Interviewer: The target is a putative TetR-family transcriptional regulator from Paenibacillaceae, and the site is a mostly helical surface.

Its sequence is: MTLKSRELMIEGAVKLLGQRGVHAASFTEIMKATGAPRGSIYHHFPEGKDQLVKEAVELAGKRAISFLNTLEGQPAEIVAEKFISLWRMLLSHSNFEMGCSVLAVTVESDSSDLLEQAAAVFQQWSDHLTALLNAGGLDLAKAKGLANVIIASCEGAVAISRAQKSFDTFDMVAEQLLIMIKSVSNPHQETK

The starting binder is a nanobody: QVQLVESGGGLVQAGGSLRLSCVVSGSISGLALMGWYRQAPGKQRELVAAIIDESNINYVDSVKGRFTISKDNAKKTVYLQMNSLKPEDTADYFCNLQGLLFGGEEVWGQGTQVTVSS

How do they meet?

Designer: All structures and outcomes here come from computation, not experiment. With each chain numbered sequentially, the binder's CDR1 and CDR2 loops cover target Phe67, Thr70, Met89 and His93, while CDR3 reaches target Glu11, Lys15, Arg63 and Met98.

Interviewer: Tell me if editing the binder with Ala50Pro+Tyr59Phe+Gly99Ser compromises binding.

Designer: Yes, predicted binding is badly compromised. In the parent sequence, the best so far, Ala50 rests on target Thr70, while Tyr59 and Gly99 form backbone hydrogen bonds with target Gln74 and Arg63. The candidate has no reliable pose. Proline may distort the strand, but the edits aren't separated.

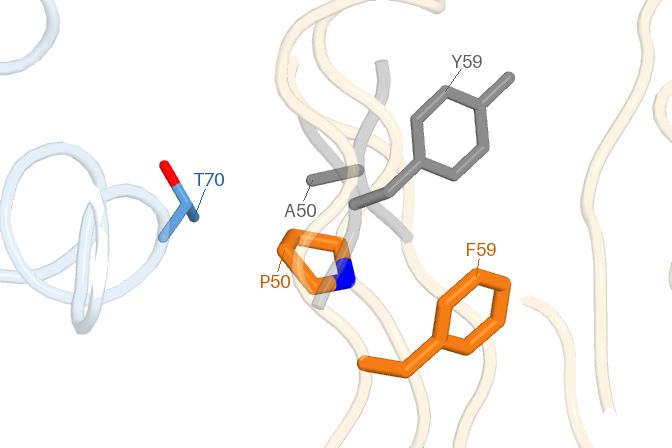
Ala50Pro and Tyr59Phe with target Thr70, old side chains in gray, new in orange and target residues in blue. Only one of the repeated predictions is pictured each time, with dashes for its possible hydrogen bonds; some don't hold up in repeat predictions, and the text doesn't count them.

Interviewer: Does Ser29Ala+Asn58Gly+Leu100Thr outperform the parent sequence?

Designer: No, it is predicted to underperform greatly, with no dependable placement. Binder Ser29 has no steady contact, Asn58 only grazes the target, and Leu100 brushes target Arg63, Phe67 and Leu86. Such light contacts don't explain the loss.

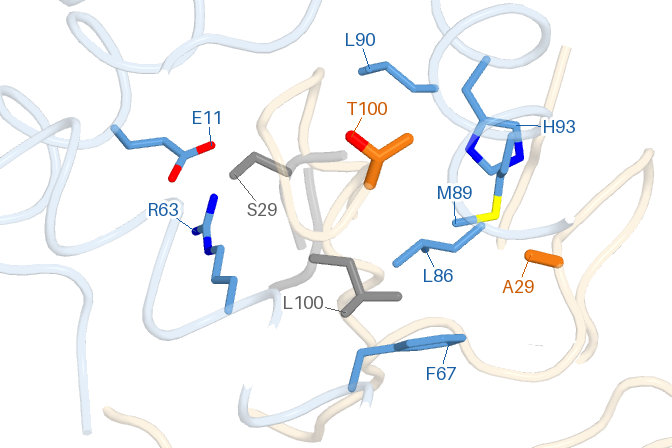
Leu100Thr and Ser29Ala, with target residues including Arg63, Phe67 and Leu86.

Interviewer: Assess whether Leu31Val+Leu101Ser damages binding.

Designer: It does; modelled binding suffers severely. The two binder leucines cover target Met89, Leu90 and His93, and no convincing pose remains without them. Shortening one and making the other polar probably uncovers this largely hydrophobic patch.

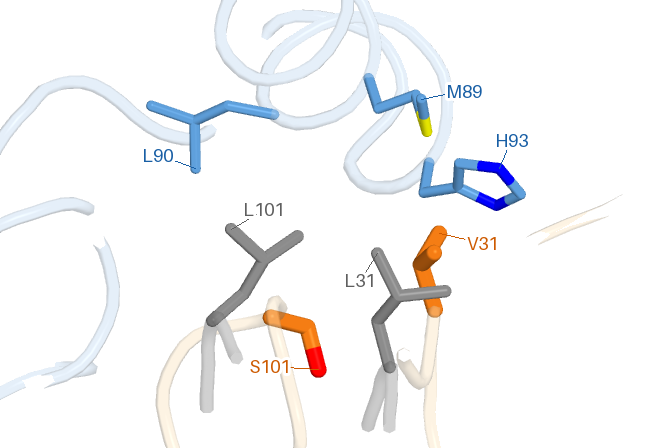
Leu31Val and Leu101Ser with target Met89, Leu90 and His93.

Interviewer: What is the expected affinity change for Asn56Ser+Phe102Leu+Glu105Leu?

Designer: A large decrease. In the parent sequence, Asn56 hydrogen-bonds to target Ser85, Phe102 lies against target Lys15, Ser94 and Met98, and Glu105 sits near target Glu7. Removing that like-charge pairing might seem helpful, but the candidate cannot be placed reliably, and the responsible edit is unclear.

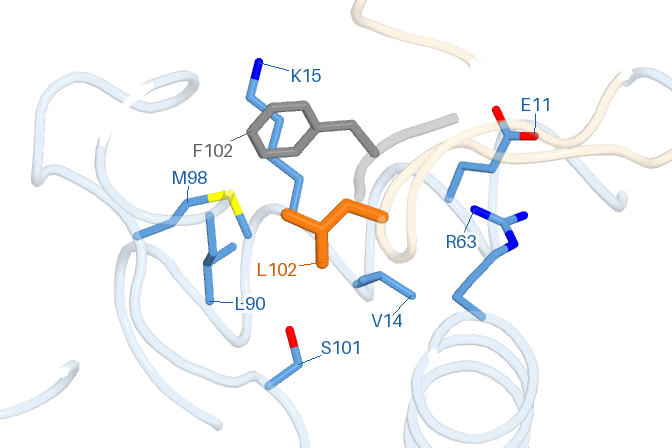
Phe102Leu laid onto the parent sequence's pose, with target Val14, Lys15 and Met98.

Interviewer: Is the Ile57Lys+Gly99Arg version a better binder?

Designer: No, it is predicted to be far poorer, with no settled pose. Binder Ile57 skims target Lys82, and binder Gly99 has a backbone hydrogen bond with target Arg63. Both edits bring positive charge toward positive charge, so repulsion is plausible, as is crowding where glycine was.

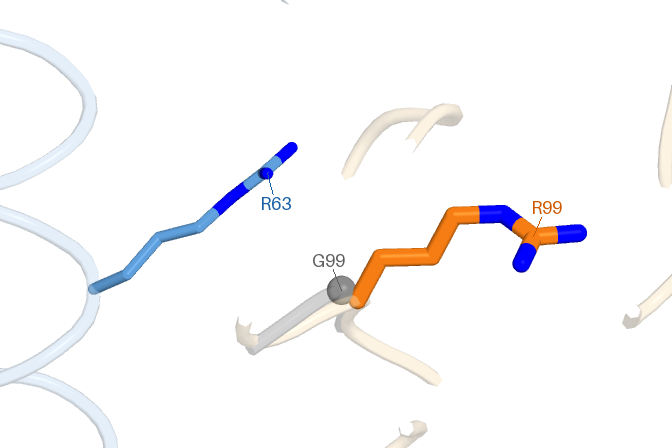
Gly99Arg with target Arg63.

Interviewer: Tell me if Gln98Pro compromises binding.

Designer: Yes, severely, according to the prediction. Binder Gln98 hydrogen-bonds to target Ser66, whereas the candidate has no trustworthy pose. Proline cannot offer that side-chain bond and restricts the backbone, which may misdirect CDR3.

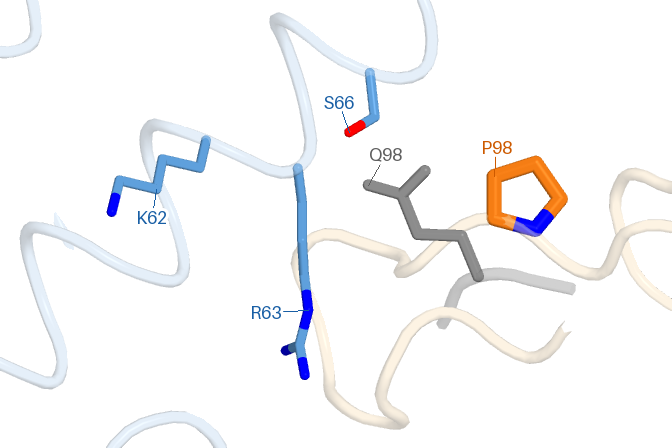
Gln98Pro with target Lys62, Arg63 and Ser66.

Interviewer: Does Leu31Phe outperform the parent sequence?

Designer: No, they are predicted to bind alike. Phenylalanine covers target Met89 and His93 just as leucine does, and binder Asn58 gains a hydrogen bond to target Thr70. A larger hydrophobic group seems tolerated without benefit, so the starting design remains the parent sequence.

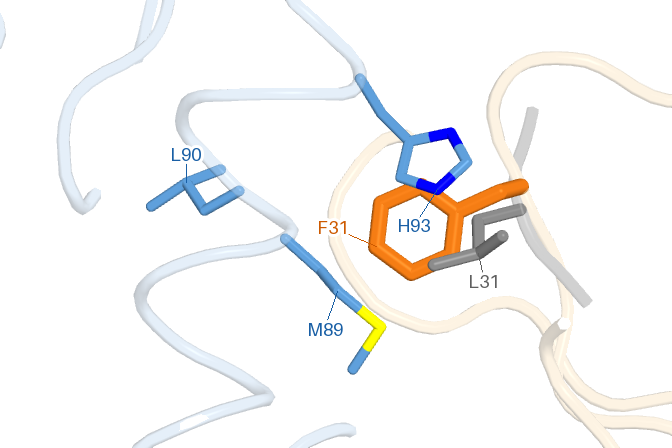
Leu31Phe with target Met89, Leu90 and His93.

Interviewer: Assess whether Asn56Met+Phe102Asn+Gly103Ala damages binding.

Designer: It doesn't; predicted binding improves, and all three edits enter the parent sequence. In CDR2, Met56 trades a hydrogen bond to target Ser85 for broader packing across target Phe67, Lys82, Ser85 and Met89, which plausibly suits a flexible, nonpolar chain. In CDR3, Asn102 gives up target Lys15 and Ser94, keeps Met98, and hydrogen-bonds to target Ser101 and the backbone of target Gly99. Binder positions 103 and 104 each lose a backbone hydrogen bond, while Gly30 and Ile57 each gain one. No single edit can take the credit.

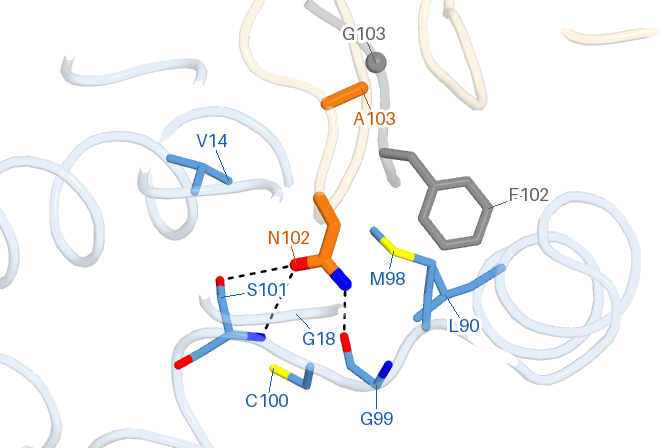
Phe102Asn and Gly103Ala, the old binder laid onto the new pose, with target Val14, Met98, Gly99 and Ser101.

Interviewer: What affinity change is expected for Ser29Arg+Gly30Ala+Leu33Ser?

Designer: A steep decrease, with no credible pose. In CDR1, Ser29 lies near target Lys15, Gly30 has a backbone hydrogen bond with target His93, and Leu33 lightly meets target Ser66, Phe67 and Thr70. Charge repulsion, a stiffer loop or lost hydrophobic cover could each contribute.

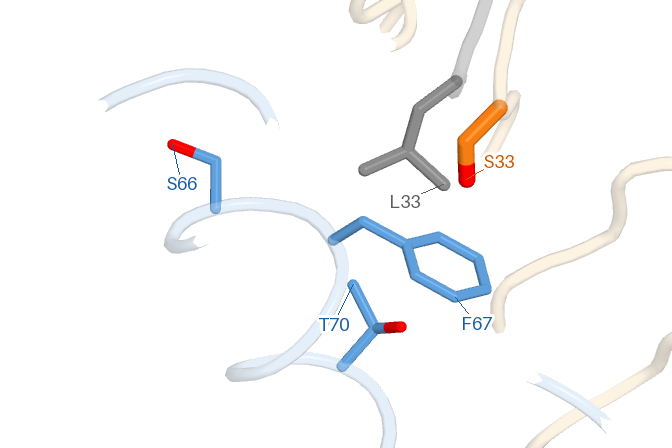
Leu33Ser with target Ser66, Phe67 and Thr70.

Interviewer: Is the Gln98Ile candidate a better binder than the parent sequence?

Designer: Yes, it is predicted to be better, and the edit is carried forward. The hydrogen bond to target Ser66 gives way to packing against target Arg63. Elsewhere, binder Leu31 gains target Leu90, while binder Leu100 loses target Leu86. Isoleucine may suit the nonpolar stem of arginine. Since the hydrogen bond is dispensable here, proline's earlier problem was probably backbone shape.

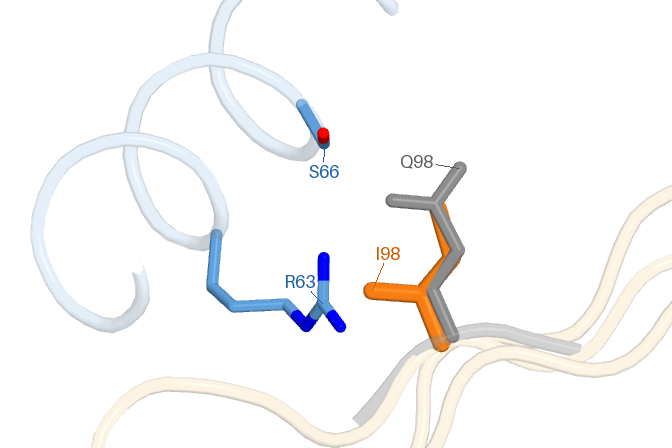
Gln98Ile with target Arg63 and Ser66.

Interviewer: Tell me if Asn102Tyr+Gly104Ser compromises binding.

Designer: It doesn't; it strengthens modelled binding, and both edits join the parent sequence. Tyr102 keeps target Met98 and adds Lys15, whose long side chain can lie along a ring. Ser104 retains the backbone hydrogen bond to target Arg63, though binder Gly99 loses its own. Binder Leu100, Leu101 and Ala103 gain packing against target Arg63, Ser94 and Val14 respectively, suggesting that the pair seats CDR3 more snugly.

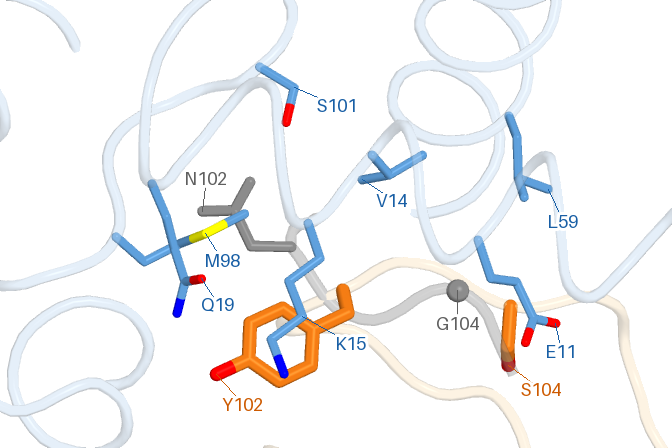
Asn102Tyr and Gly104Ser, with target residues including Glu11, Val14, Lys15 and Met98.

Interviewer: Does Leu33Ile+Tyr59Gly+Ser104Asp outperform the parent sequence?

Designer: No, its predicted binding falls far short. Ile33 keeps target Phe67 and Thr70, and binder position 59 has no steady contact either way. Asp104, however, loses the backbone bond to target Arg63, and binder Glu105 ends up near the like charge of target Glu11. Binder Ala50 and Met56 also lose packing. Extra negative charge may unsettle CDR3, and removing tyrosine may loosen CDR2.

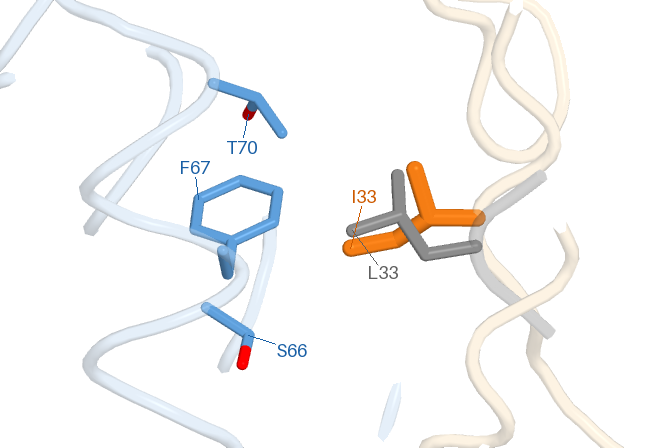
Leu33Ile with target Ser66, Phe67 and Thr70.

Interviewer: Assess whether Leu100Ser+Glu106Met damages binding.

Designer: It does; computed binding suffers heavily, and the pose becomes uncertain. Binder Leu100 presses against target Arg63 and Phe67, whereas Glu106 hardly reaches that arginine. Losing the leucine's hydrophobic bulk is the likelier cause, consistent with the earlier candidate containing Leu100Thr, though neither isolates it.

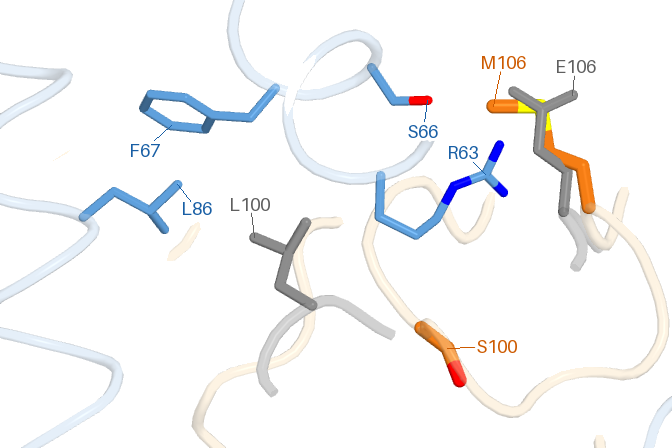
Leu100Ser and Glu106Met laid onto the parent sequence's pose, with target Arg63, Ser66, Phe67 and Leu86.

Interviewer: What is the expected affinity change for Ala50Gln+Ala103Val?

Designer: A large decrease. Binder Ala50 sits against target Thr70, and Ala103 nestles among target Val14, Leu59 and Arg63. With both enlarged, no reliable complex emerges, so at least one spot may lack room.

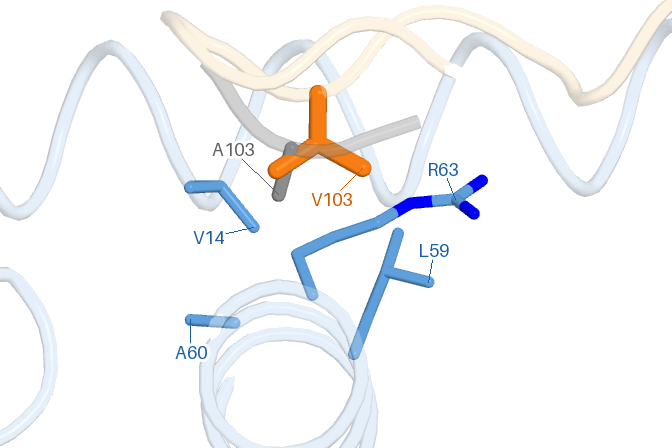
Ala103Val with target Val14, Leu59, Ala60 and Arg63.

Interviewer: Is the Tyr102Phe version a better binder?

Designer: No, it is predicted to be much poorer. The ring still meets target Lys15 and Met98, but neighbouring contacts shift. Binder Ile98 moves from target Arg63 to Ser66, Leu101 loses target Ser94, and Ala103 loses target Val14, although new backbone bonds to Arg63 appear. The starting design also has phenylalanine here, so it can fit, but tyrosine's hydroxyl seems to matter in this loop. The contacts don't show why.

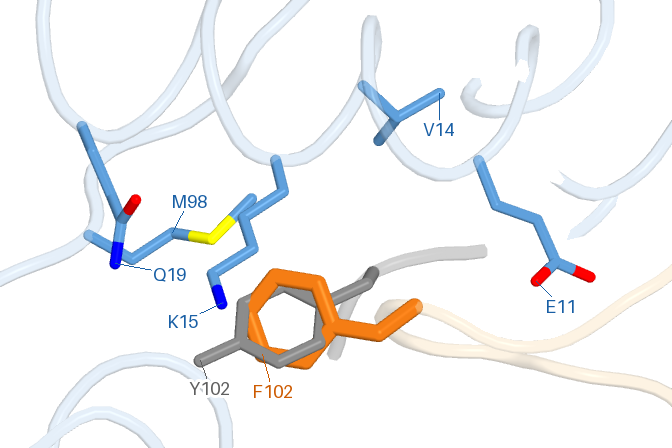
Tyr102Phe with target Glu11, Val14, Lys15, Gln19 and Met98.

Interviewer: Tell me if Asp53Trp+Gly99Phe+Ser104Gly compromises binding.

Designer: Yes, predicted binding drops sharply, leaving no clear pose. Binder Asp53 and Gly99 only graze target Met89 and Arg63 respectively. Glycine at 104 makes the same backbone bond as serine in earlier designs, so the two bulky rings are the stronger suspects.

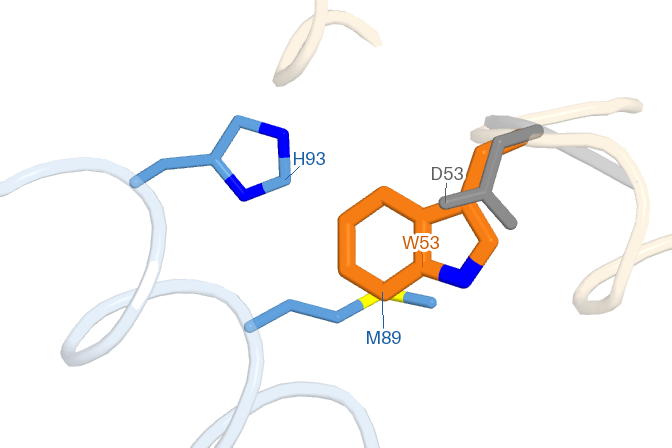
Asp53Trp laid onto the parent sequence's pose, with target Met89 and His93.

Interviewer: Does Leu101Ile outperform the parent sequence?

Designer: No, it underperforms in predicted binding. Isoleucine keeps target Leu90 and Met98 but loses Ser94. The two side chains are equal in size, so branching nearer the backbone probably fits less well.

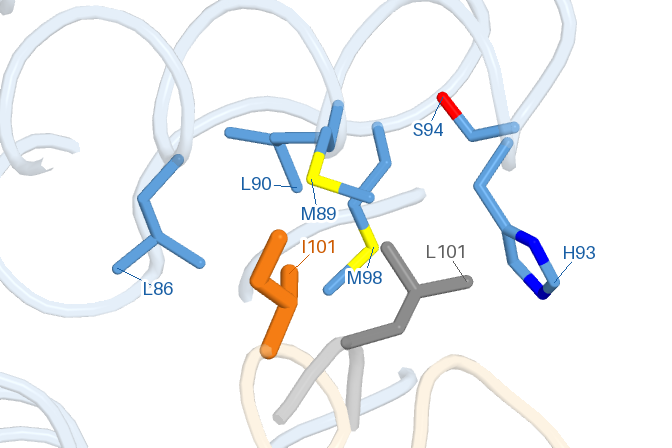
Leu101Ile, with target residues including Leu90, Ser94 and Met98.

Interviewer: Which design is best overall?

Designer: The one carrying Asn56Met+Gln98Ile+Phe102Tyr+Gly103Ala+Gly104Ser relative to the start. Its predicted binding is far better, and its interface is modelled with confidence.

Its sequence is: QVQLVESGGGLVQAGGSLRLSCVVSGSISGLALMGWYRQAPGKQRELVAAIIDESMINYVDSVKGRFTISKDNAKKTVYLQMNSLKPEDTADYFCNLIGLLYASEEVWGQGTQVTVSS

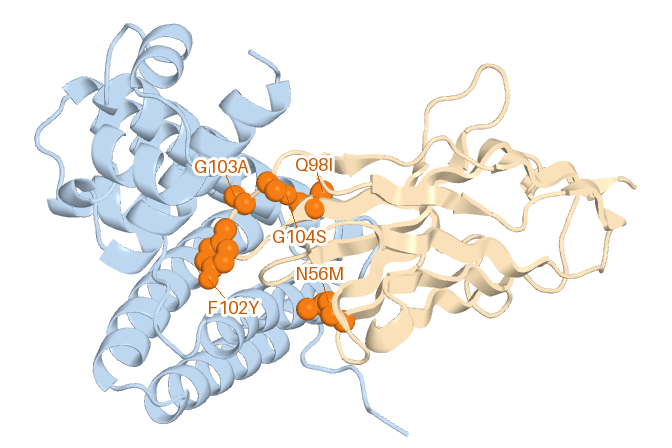
The whole final complex, target in pale blue and binder in pale orange, with side chains that differ from the start as orange spheres.

Interviewer: What does this target want from a binder?

Designer: The predictions favor well-fitted hydrophobic cover over its helices. Binder Leu31, Leu33, Ile52 and Met56 cover the region around target Phe67 and Met89, with phenylalanine also acceptable at 31. In CDR3, they favor isoleucine at 98 and leucine at 100 against target Arg63, leucine over isoleucine at 101, and tyrosine over phenylalanine at 102. Small residues complete the loop, with Ala103 beside target Val14 and Ser104 holding a backbone bond to target Arg63.

They disfavor proline at binder position 98. Less certainly, because those edits come in groups, they also argue against replacing binder Gly99, enlarging Ala50 or Ala103, putting small polar residues in place of the interface leucines, and adding charge near like charge on the target.